An antibody Fv against a Ruminobacter dehydratase

Our target is the 3-hydroxymyristoyl/3-hydroxydecanoyl-(acyl carrier protein) dehydratase of Ruminobacter, or possibly one domain of it. The site takes in a helix, the loop that follows it, and nearby strands and loops.

Here is the target sequence: MNLPDFGKSEVSENSLRIQARFPEKLDWFNGHFEYRKIFPGVGQLYVISRLAEKFFGINLNTDGVSFDTVKYNHMIFPETEAVISISVGNGSLSFVIADASDESMIYSQGKISFGK

And here is the starting antibody Fv, with its heavy and light variable domains: VH: EVQLLESGGGLVQPGGSLRLSCAASGFTIEDYDMSWVRQAPGKGLEWVSSIDSDIGFNYYADSVKGRFTISRDNSKNTLYLQMNSLRAEDTAVYYCARILDAFVTSEEDQDVWGQGTTVTVSS VL: QAVLTQPASLSASPGASASLTCTLRSGLNVGVYTIYWYQQKPGSPPQYLLRYSSDSDKQQGSGVPSRFSGSKDASANAGILLISGLQSEDEADYYCMIRRVAAWVFGGGTKLTVL

Predicted starting complex, target first:
């Protein structure tokens, strides 16, 4: 299993807001730290790219895509409940992964540019 | 060999209901996104609805939202489209399709379309 | 504003090439979209031809001749289906498609006539 359990979503032409729970059974939690299971940054970007393709048709695995600014502010642990927000602009996509009960608590955020 | 076979089309009055079926063979329907696409007489292709294998949501075109329901029965390897409150503009050939995202990594998997089933909504 | 725009018709001679365009609406960037192409003959279901994202990320449909190919024209913001060595059997309707807003969106189709 490589994707979180998704819940309620709000989608428009250029934006997505979707609830996500990161169950311990996700493969991303295995083998990263002996001491503590953490959902790694590369896994978070995988989730963002799957959502970008499913909801906006944007292929982030193609040439000319640049991950300009990605910040990992807080670790995502098993059973974390989050809200993922994606906004599509002209030539770029931005995302925020925040805590579902306190959206001022940001796990990660970034901007992905395409079309250079 | 991968095949899709639609059934359940027919003549129905406005306001009526029909349920379309799509029997899949050669692959496990649960593992793939599945879609309904329709084509009105003399017109182009119009996406109607999809059921998602990864994220687990059902999606609908605005023109059918609230009236149509996509579902599947994995034990029968069959996709369904329940169509309620039918209108004259719903008259079309309805195709079942396995349309693959570009993110799918298997080169052996291909988009697959059924033969279509005709729905006519007329008094 | 239609999401995808295709010319309604195109004519070409046997043996020539046809270049079918699929133009994305202003504000969309063809560079990051996968363009899907379908052929449909009268009385038949659509048939998958190919998809194209880039030269390193594309797929030819099973049994589709290599004279069918996909590309993109970034300056025109368009996907391109090239059919070389046209044969009378290539006379058909051709649809492009992309995924957008959790939906699949088709162009209006191009009727290709081989004269």
């Amino acid at each position: 299993m490589n994707l979180p359990d998704f819940g309620k979503s709000e989608v428009s032409e250029n934006s997505l807001r979707i609830q996500a729970r990161f169950p311990e059974k996700l493969d991303w939690f295995n083998g990263h730290f002996e001491y503590r299971k953490i959902f790694p940054g590369v896994g978070q970007l995988y989730v963002i790219s799957r959502l970008a393709e499913k909801f906006f048709g944007i292929n982030l695995n193609t040439d000319g895509v640049s991950f300009d600014t990605v910040k990992y502010n807080h670790m995502i642990f098993p059973e974390t409940e989050a809200v993922i927000s994606i906004s599509v602009g002209n030539g770029s996509l931005s995302f925020v992964i925040a805590d579902a009960s306190d959206e001022s608590m940001i796990y990660s955020q970034g901007k992905i540019s395409f079309g250079k | 060999e991968v095949q899709l076979l639609e059934s359940g089309g027919g003549l129905v009055q406005p306001g009526g209901s029909l349920r379309l079926s799509c029997a899949a063979s050669g692959f496990t329907i649960e593992d793939y996104d599945m879609s309904w696409v329709r084509q009105a007489p003399g017109k182009g292709l119009e996406w109607v609805s999809s059921i998602d294998s990864d994220i687990g949501f059902n999606y609908y075109a605005d023109s059918v939202k609230g009236r149509f329901t996509i579902s599947r029965d994995n034990s029968k390897n069959t996709l369904y489209l329940q169509m309620n409150s039918l209108r004259a503009e719903d008259t079309a050939v309805y195709y079942c399709a396995r349309i693959l995202d570009a993110f799918v990594t298997s080169e052996e998997d291909q988009d697959v379309w059924g033969q279509g089933t005709t729905v006519t909504v007329s008094s | 504003q239609a999401v995808l725009t295709q010319p309604a018709s195109l004519s070409a001679s046997p043996g020539a090439s046809a270049s079918l365009t699929c133009t994305l609406r202003s504000g969309l960037n063809v560079g990051v979209y996968t363009i899907y192409w379908y052929q449909q003959k009268p009385g038949s279901p659509p048939q998958y031809l190919l998809r194209y994202s880039s030269d390193s990320d594309k797929q030819q449909g099973s049994g589709v001749p290599s004279r069918f190919s996909g590309s993109k024209d970034a300056s025109a913001n368009a996907g391109i289906l090239l059919i070389s060595g046209l044969q009378s059997e290539d006379e058909a309707d051709y649809y492009c498609m992309i995924r957008r807003v959790a939906a699949w969106v088709f162009g209006g189709g191009t009727k290709l006539t081989v004269l």

Residues are numbered sequentially along each chain, without an antibody numbering scheme. All the structures and outcomes we discuss are computed predictions, plausible but unverified by experiment. Each step makes one edit to the running best, which at first is the starting design.

We begin with heavy F57P. Carrying this edit, the binder is predicted to bind about as well as the running best. The phenylalanine, in CDR-H2, lies against target F6, S9, I18 and F55, whereas proline meets V11. Heavy D54 loses its salt bridges to target R50 and K54, while heavy I55 and A102 find new packing along the helix. Those changes may offset each other. We keep the phenylalanine.

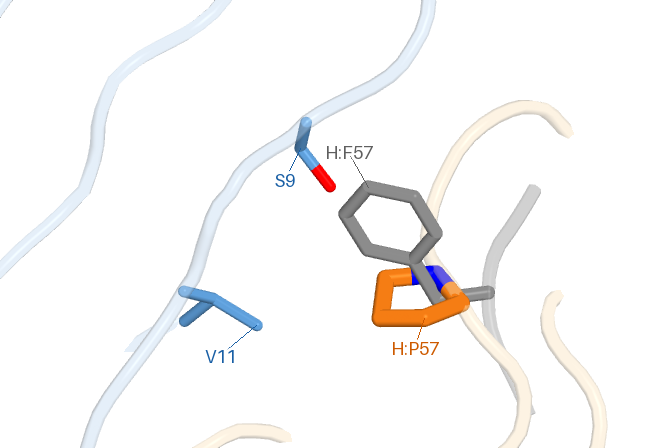
Heavy F57P, with the old binder laid onto the new pose, shows the old side chain in gray, the new in orange, and target S9 and V11 in blue. Only one of the repeated predictions is pictured each time, with dashes for its possible hydrogen bonds; the discussion ignores those that don't recur across predictions.

Next comes heavy D33Q, and the predicted outcome is a looser binder than the running best. The aspartate, in CDR-H1, forms a salt bridge with target K54. Glutamine is longer and neutral, but this variant cannot be placed reliably on the target, so we have no contacts to explain the decline. The aspartate stays.

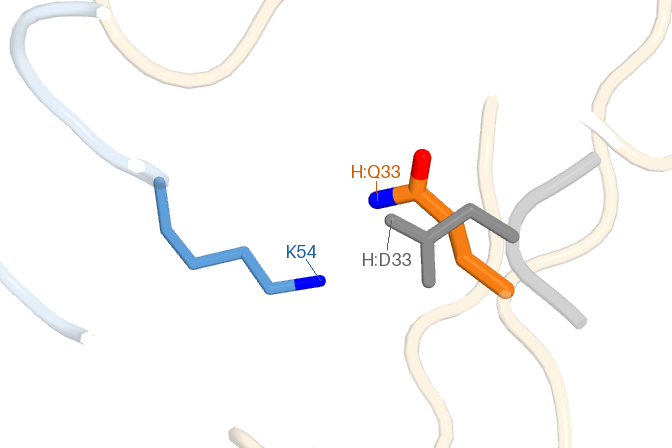
Heavy D33Q is shown with target K54.

Consider light Y33R. Relative to the running best, the predicted affinity is raised. In CDR-L1, the tyrosine rests on target G57, while arginine hydrogen-bonds to the backbone of target F56. A long, flexible donor may suit this stretch at the end of the helix, even though light S53 and R100 each give up a hydrogen bond. We carry this edit forward.

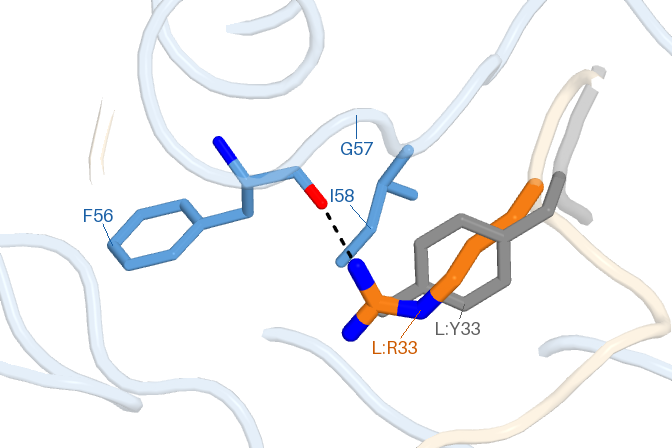
Light Y33R is shown with target F56, G57 and I58.

Carrying light S53Q, the binder is essentially unchanged in predicted binding. This CDR-L2 serine has no lasting contact with the target in the running best, and glutamine finds none either, which probably explains the indifference. We keep the serine.

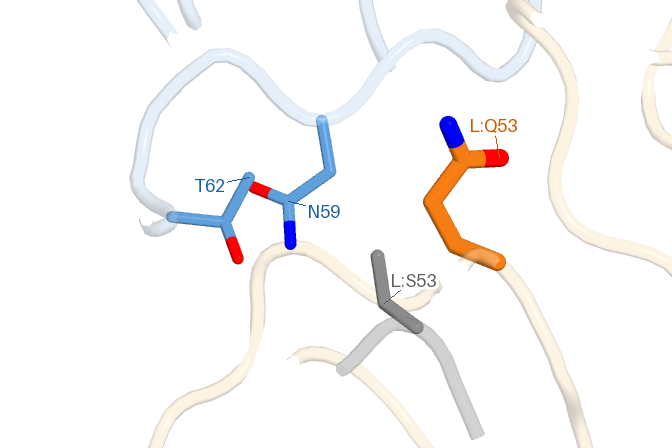
Light S53Q appears with target N59 and T62.

For heavy D52E, the modelled outcome is a far looser binder than the running best. The CDR-H2 aspartate forms a salt bridge with target K54. Glutamate keeps that bridge and also presses against the lysine, while heavy D54 loses its packing there. The extra methylene may crowd the acidic cluster around the lysine, though the contacts hardly explain so large a drop. We leave this edit behind.

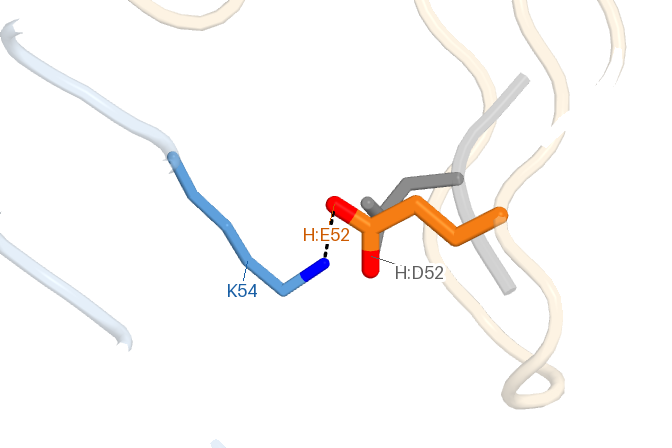
Heavy D52E appears beside target K54.

Now consider light R99W. The computed affinity falls below that of the running best. This CDR-L3 arginine lies against target K54 and hydrogen-bonds to its backbone, despite their like charges. Tryptophan removes that repulsion, keeps the bond, and adds contacts with target E53 and G57. That looks attractive, so the contacts offer no clear explanation; perhaps the rigid ring fits less comfortably. The arginine stays.

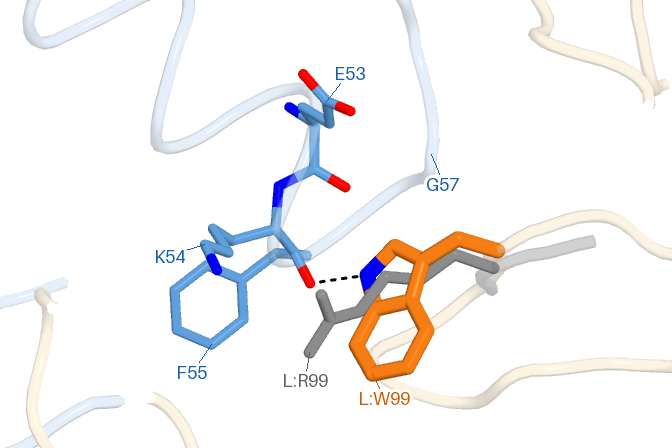
Light R99W is drawn with target E53, K54, F55 and G57.

Carrying light D57N, the binder improves on the running best in predicted binding. In CDR-L2, both side chains hydrogen-bond to target N59, but asparagine also bonds to the backbone of target N61. An amide can donate hydrogen bonds as well as accept them, and shedding a negative charge may help near a loop that holds target D63. This edit joins the running best.

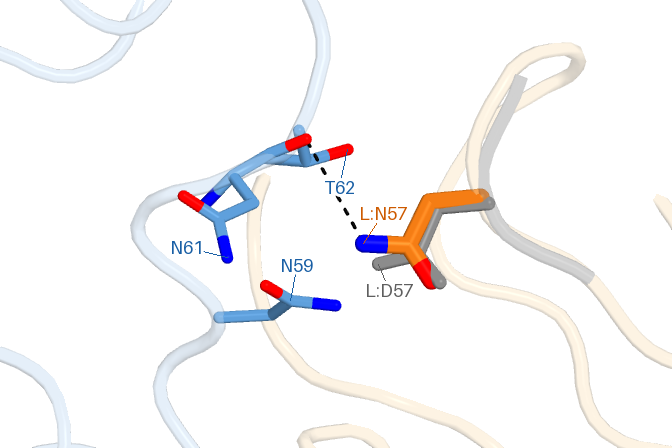
Light D57N is shown with target N59, N61 and T62.

With heavy A102H, the expected outcome is a binder on par with the running best. The CDR-H3 alanine touches target N59 and uses its backbone to bond to target E53. Histidine lies against both and hydrogen-bonds to both. However, heavy D101 loses its salt bridge to target K54, and light N57 its bond to target N61, so gains and losses may cancel. We keep the alanine.

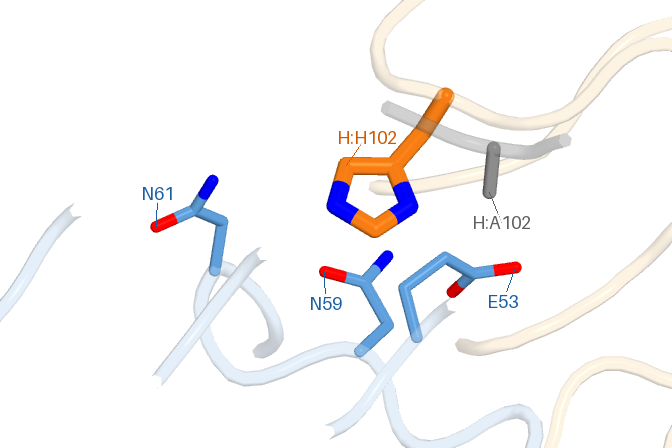
Heavy A102H appears with target E53, N59 and N61.

Take light R100H. Relative to the running best, the predicted affinity rises. The CDR-L3 arginine forms a salt bridge with target E13, and histidine stays against that glutamate without the bridge. Elsewhere, heavy D52 and D54 gain packing with target K54, while light V32 loses touch with target I58. The bridge seems dispensable, and the shorter residue may let the Fv settle better on the helix. We carry the histidine forward.

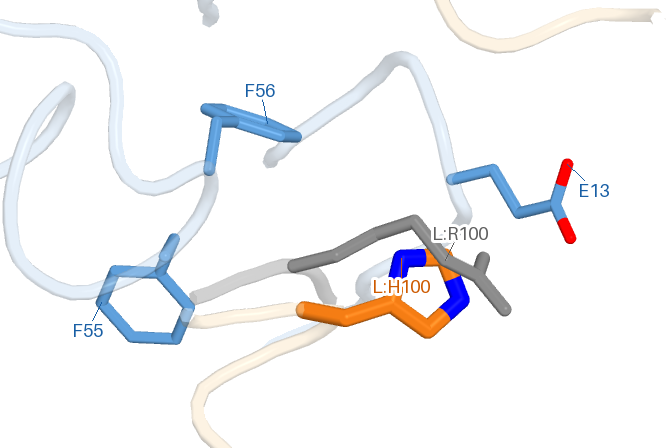
Light R100H is drawn with target E13, F55 and F56.

Carrying light R33Y, which restores the starting residue, the binder is predicted to bind less well than the running best. Tyrosine here keeps both the bond to the target F56 backbone and the contact with G57, so that bond alone cannot be arginine's advantage. It does lose the packing with target I58, and light G27 and L28 let go of target N14 and E13. Arginine may therefore help seat the whole of CDR-L1, and we retain it.

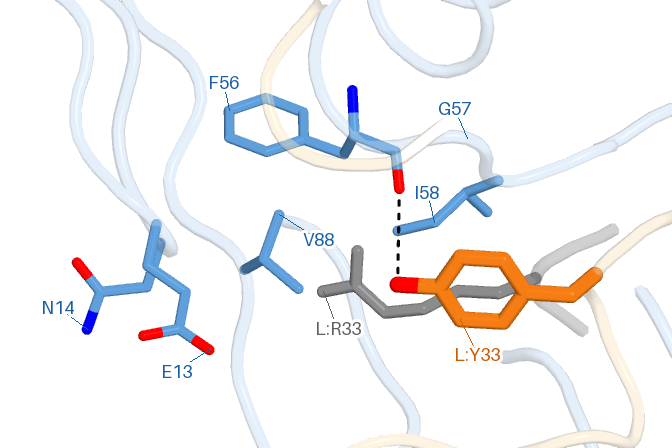
Light R33Y is shown with target E13, N14, F56, G57, I58 and V88.

For heavy D52S, the prediction is a binder about level with the running best. Serine replaces the salt bridge to target K54 with a hydrogen bond, and heavy D101 also loses its bridge to that lysine. Set beside the glutamate result, this suggests that a short polar side chain matters more here than a charge. The aspartate remains.

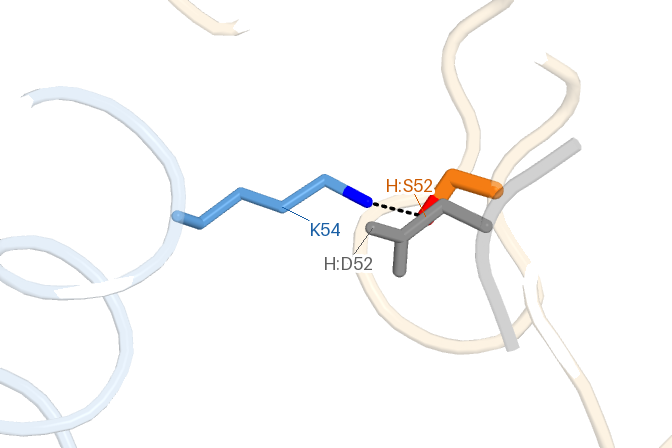
Heavy D52S is drawn beside target K54.

Consider light V32G. The modelled affinity is higher than that of the running best. The CDR-L1 valine leans on target F114 and shares a backbone hydrogen bond with target N59, whereas glycine only grazes that surface. Around it, light R33 gains a hydrogen bond to target N14 and heavy A102 gains one to target N59, although light N29 and S53 lose theirs. Glycine's small size and flexibility may let its neighbors find better positions. We adopt this edit.

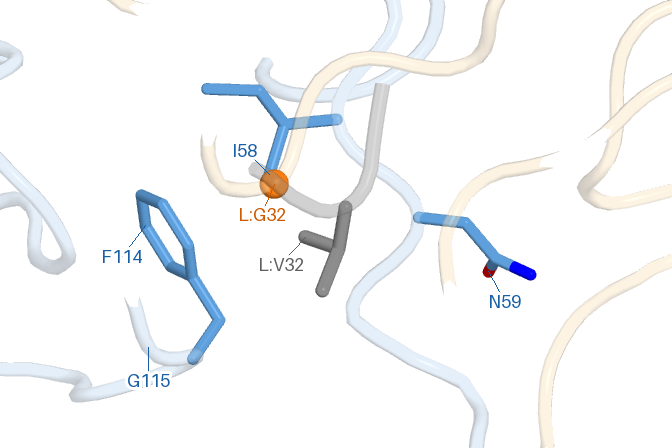
Light V32G appears with target I58, N59, F114 and G115.

Carrying light R33S, the binder is impaired in predicted binding relative to the running best. By now the arginine hydrogen-bonds to target N14 and to the backbones of E13 and F56, and it lies along I58. Serine merely brushes target G57, and light G27 and L28 again lose their contacts. It is probably too short to span the site, and new bonds elsewhere to target N59 and T62 apparently do not compensate. The arginine stays.

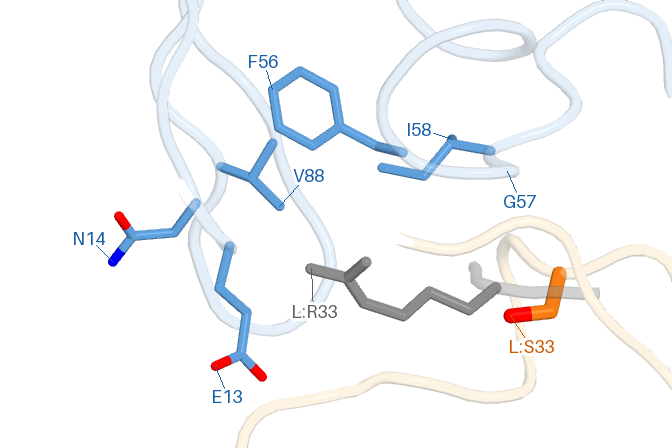
Light R33S is drawn with target E13, N14, F56, G57, I58 and V88.

With heavy D33Y, the computed outcome is a binder on par with the running best. The salt bridge to target K54 disappears, and tyrosine makes no persistent contact of its own. New hydrogen bonds elsewhere, to target N59 and N61, may balance the losses. So the bridge looks inessential, at least in this background, and lost charge alone is a doubtful explanation for the glutamine result. We keep the aspartate.

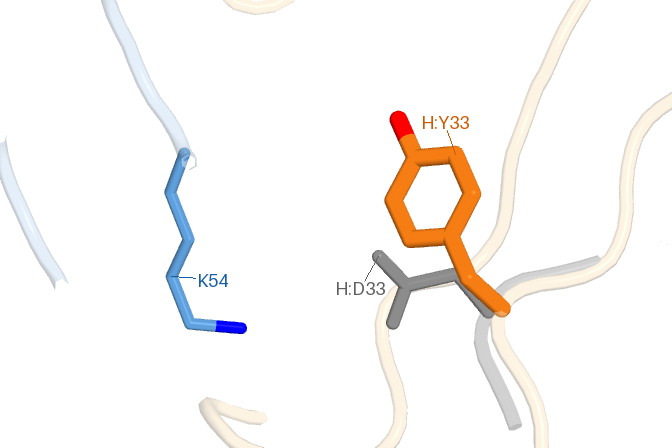
Heavy D33Y is shown beside target K54.

The best design of the series carries light V32G, Y33R, D57N and R100H, with the heavy chain unchanged. It is predicted to bind far better than the start, and its interface is modelled with confidence.

Here is its sequence: VH: EVQLLESGGGLVQPGGSLRLSCAASGFTIEDYDMSWVRQAPGKGLEWVSSIDSDIGFNYYADSVKGRFTISRDNSKNTLYLQMNSLRAEDTAVYYCARILDAFVTSEEDQDVWGQGTTVTVSS VL: QAVLTQPASLSASPGASASLTCTLRSGLNVGGRTIYWYQQKPGSPPQYLLRYSSDSNKQQGSGVPSRFSGSKDASANAGILLISGLQSEDEADYYCMIRHVAAWVFGGGTKLTVL

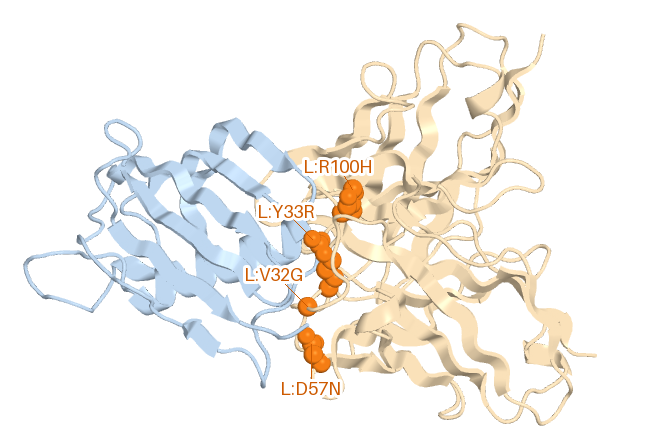
The whole final complex shows the target in pale blue and the binder in pale orange, with side chains that differ from the start as orange spheres.

So what does this target want from a binder? On the heavy side, the predictions favor short polar or acidic residues around target K54, supplied here by heavy D33, D52 and D54. Serine is tolerated at heavy 52, and so, less obviously, is tyrosine at heavy 33. Heavy F103 lies along the target helix and heavy I55 covers target F6 and F55, though neither is varied here. Heavy 57 accepts either phenylalanine or proline.

On the light side, the predictions favor arginine at 33, reaching from target E13 and N14 across to F56 and I58, with glycine beside it at light 32. They prefer a neutral amide at light 57, facing target N59, and histidine at light 100, against target E13. Light R99, V101 and A102 hold the target backbone at K54 and F55.

The predictions argue against glutamate at heavy 52 above all, and also against glutamine at heavy 33, tryptophan at light 99, and tyrosine or serine at light 33. They seem to reward how well the loops settle together more than any extra contact made by a single side chain.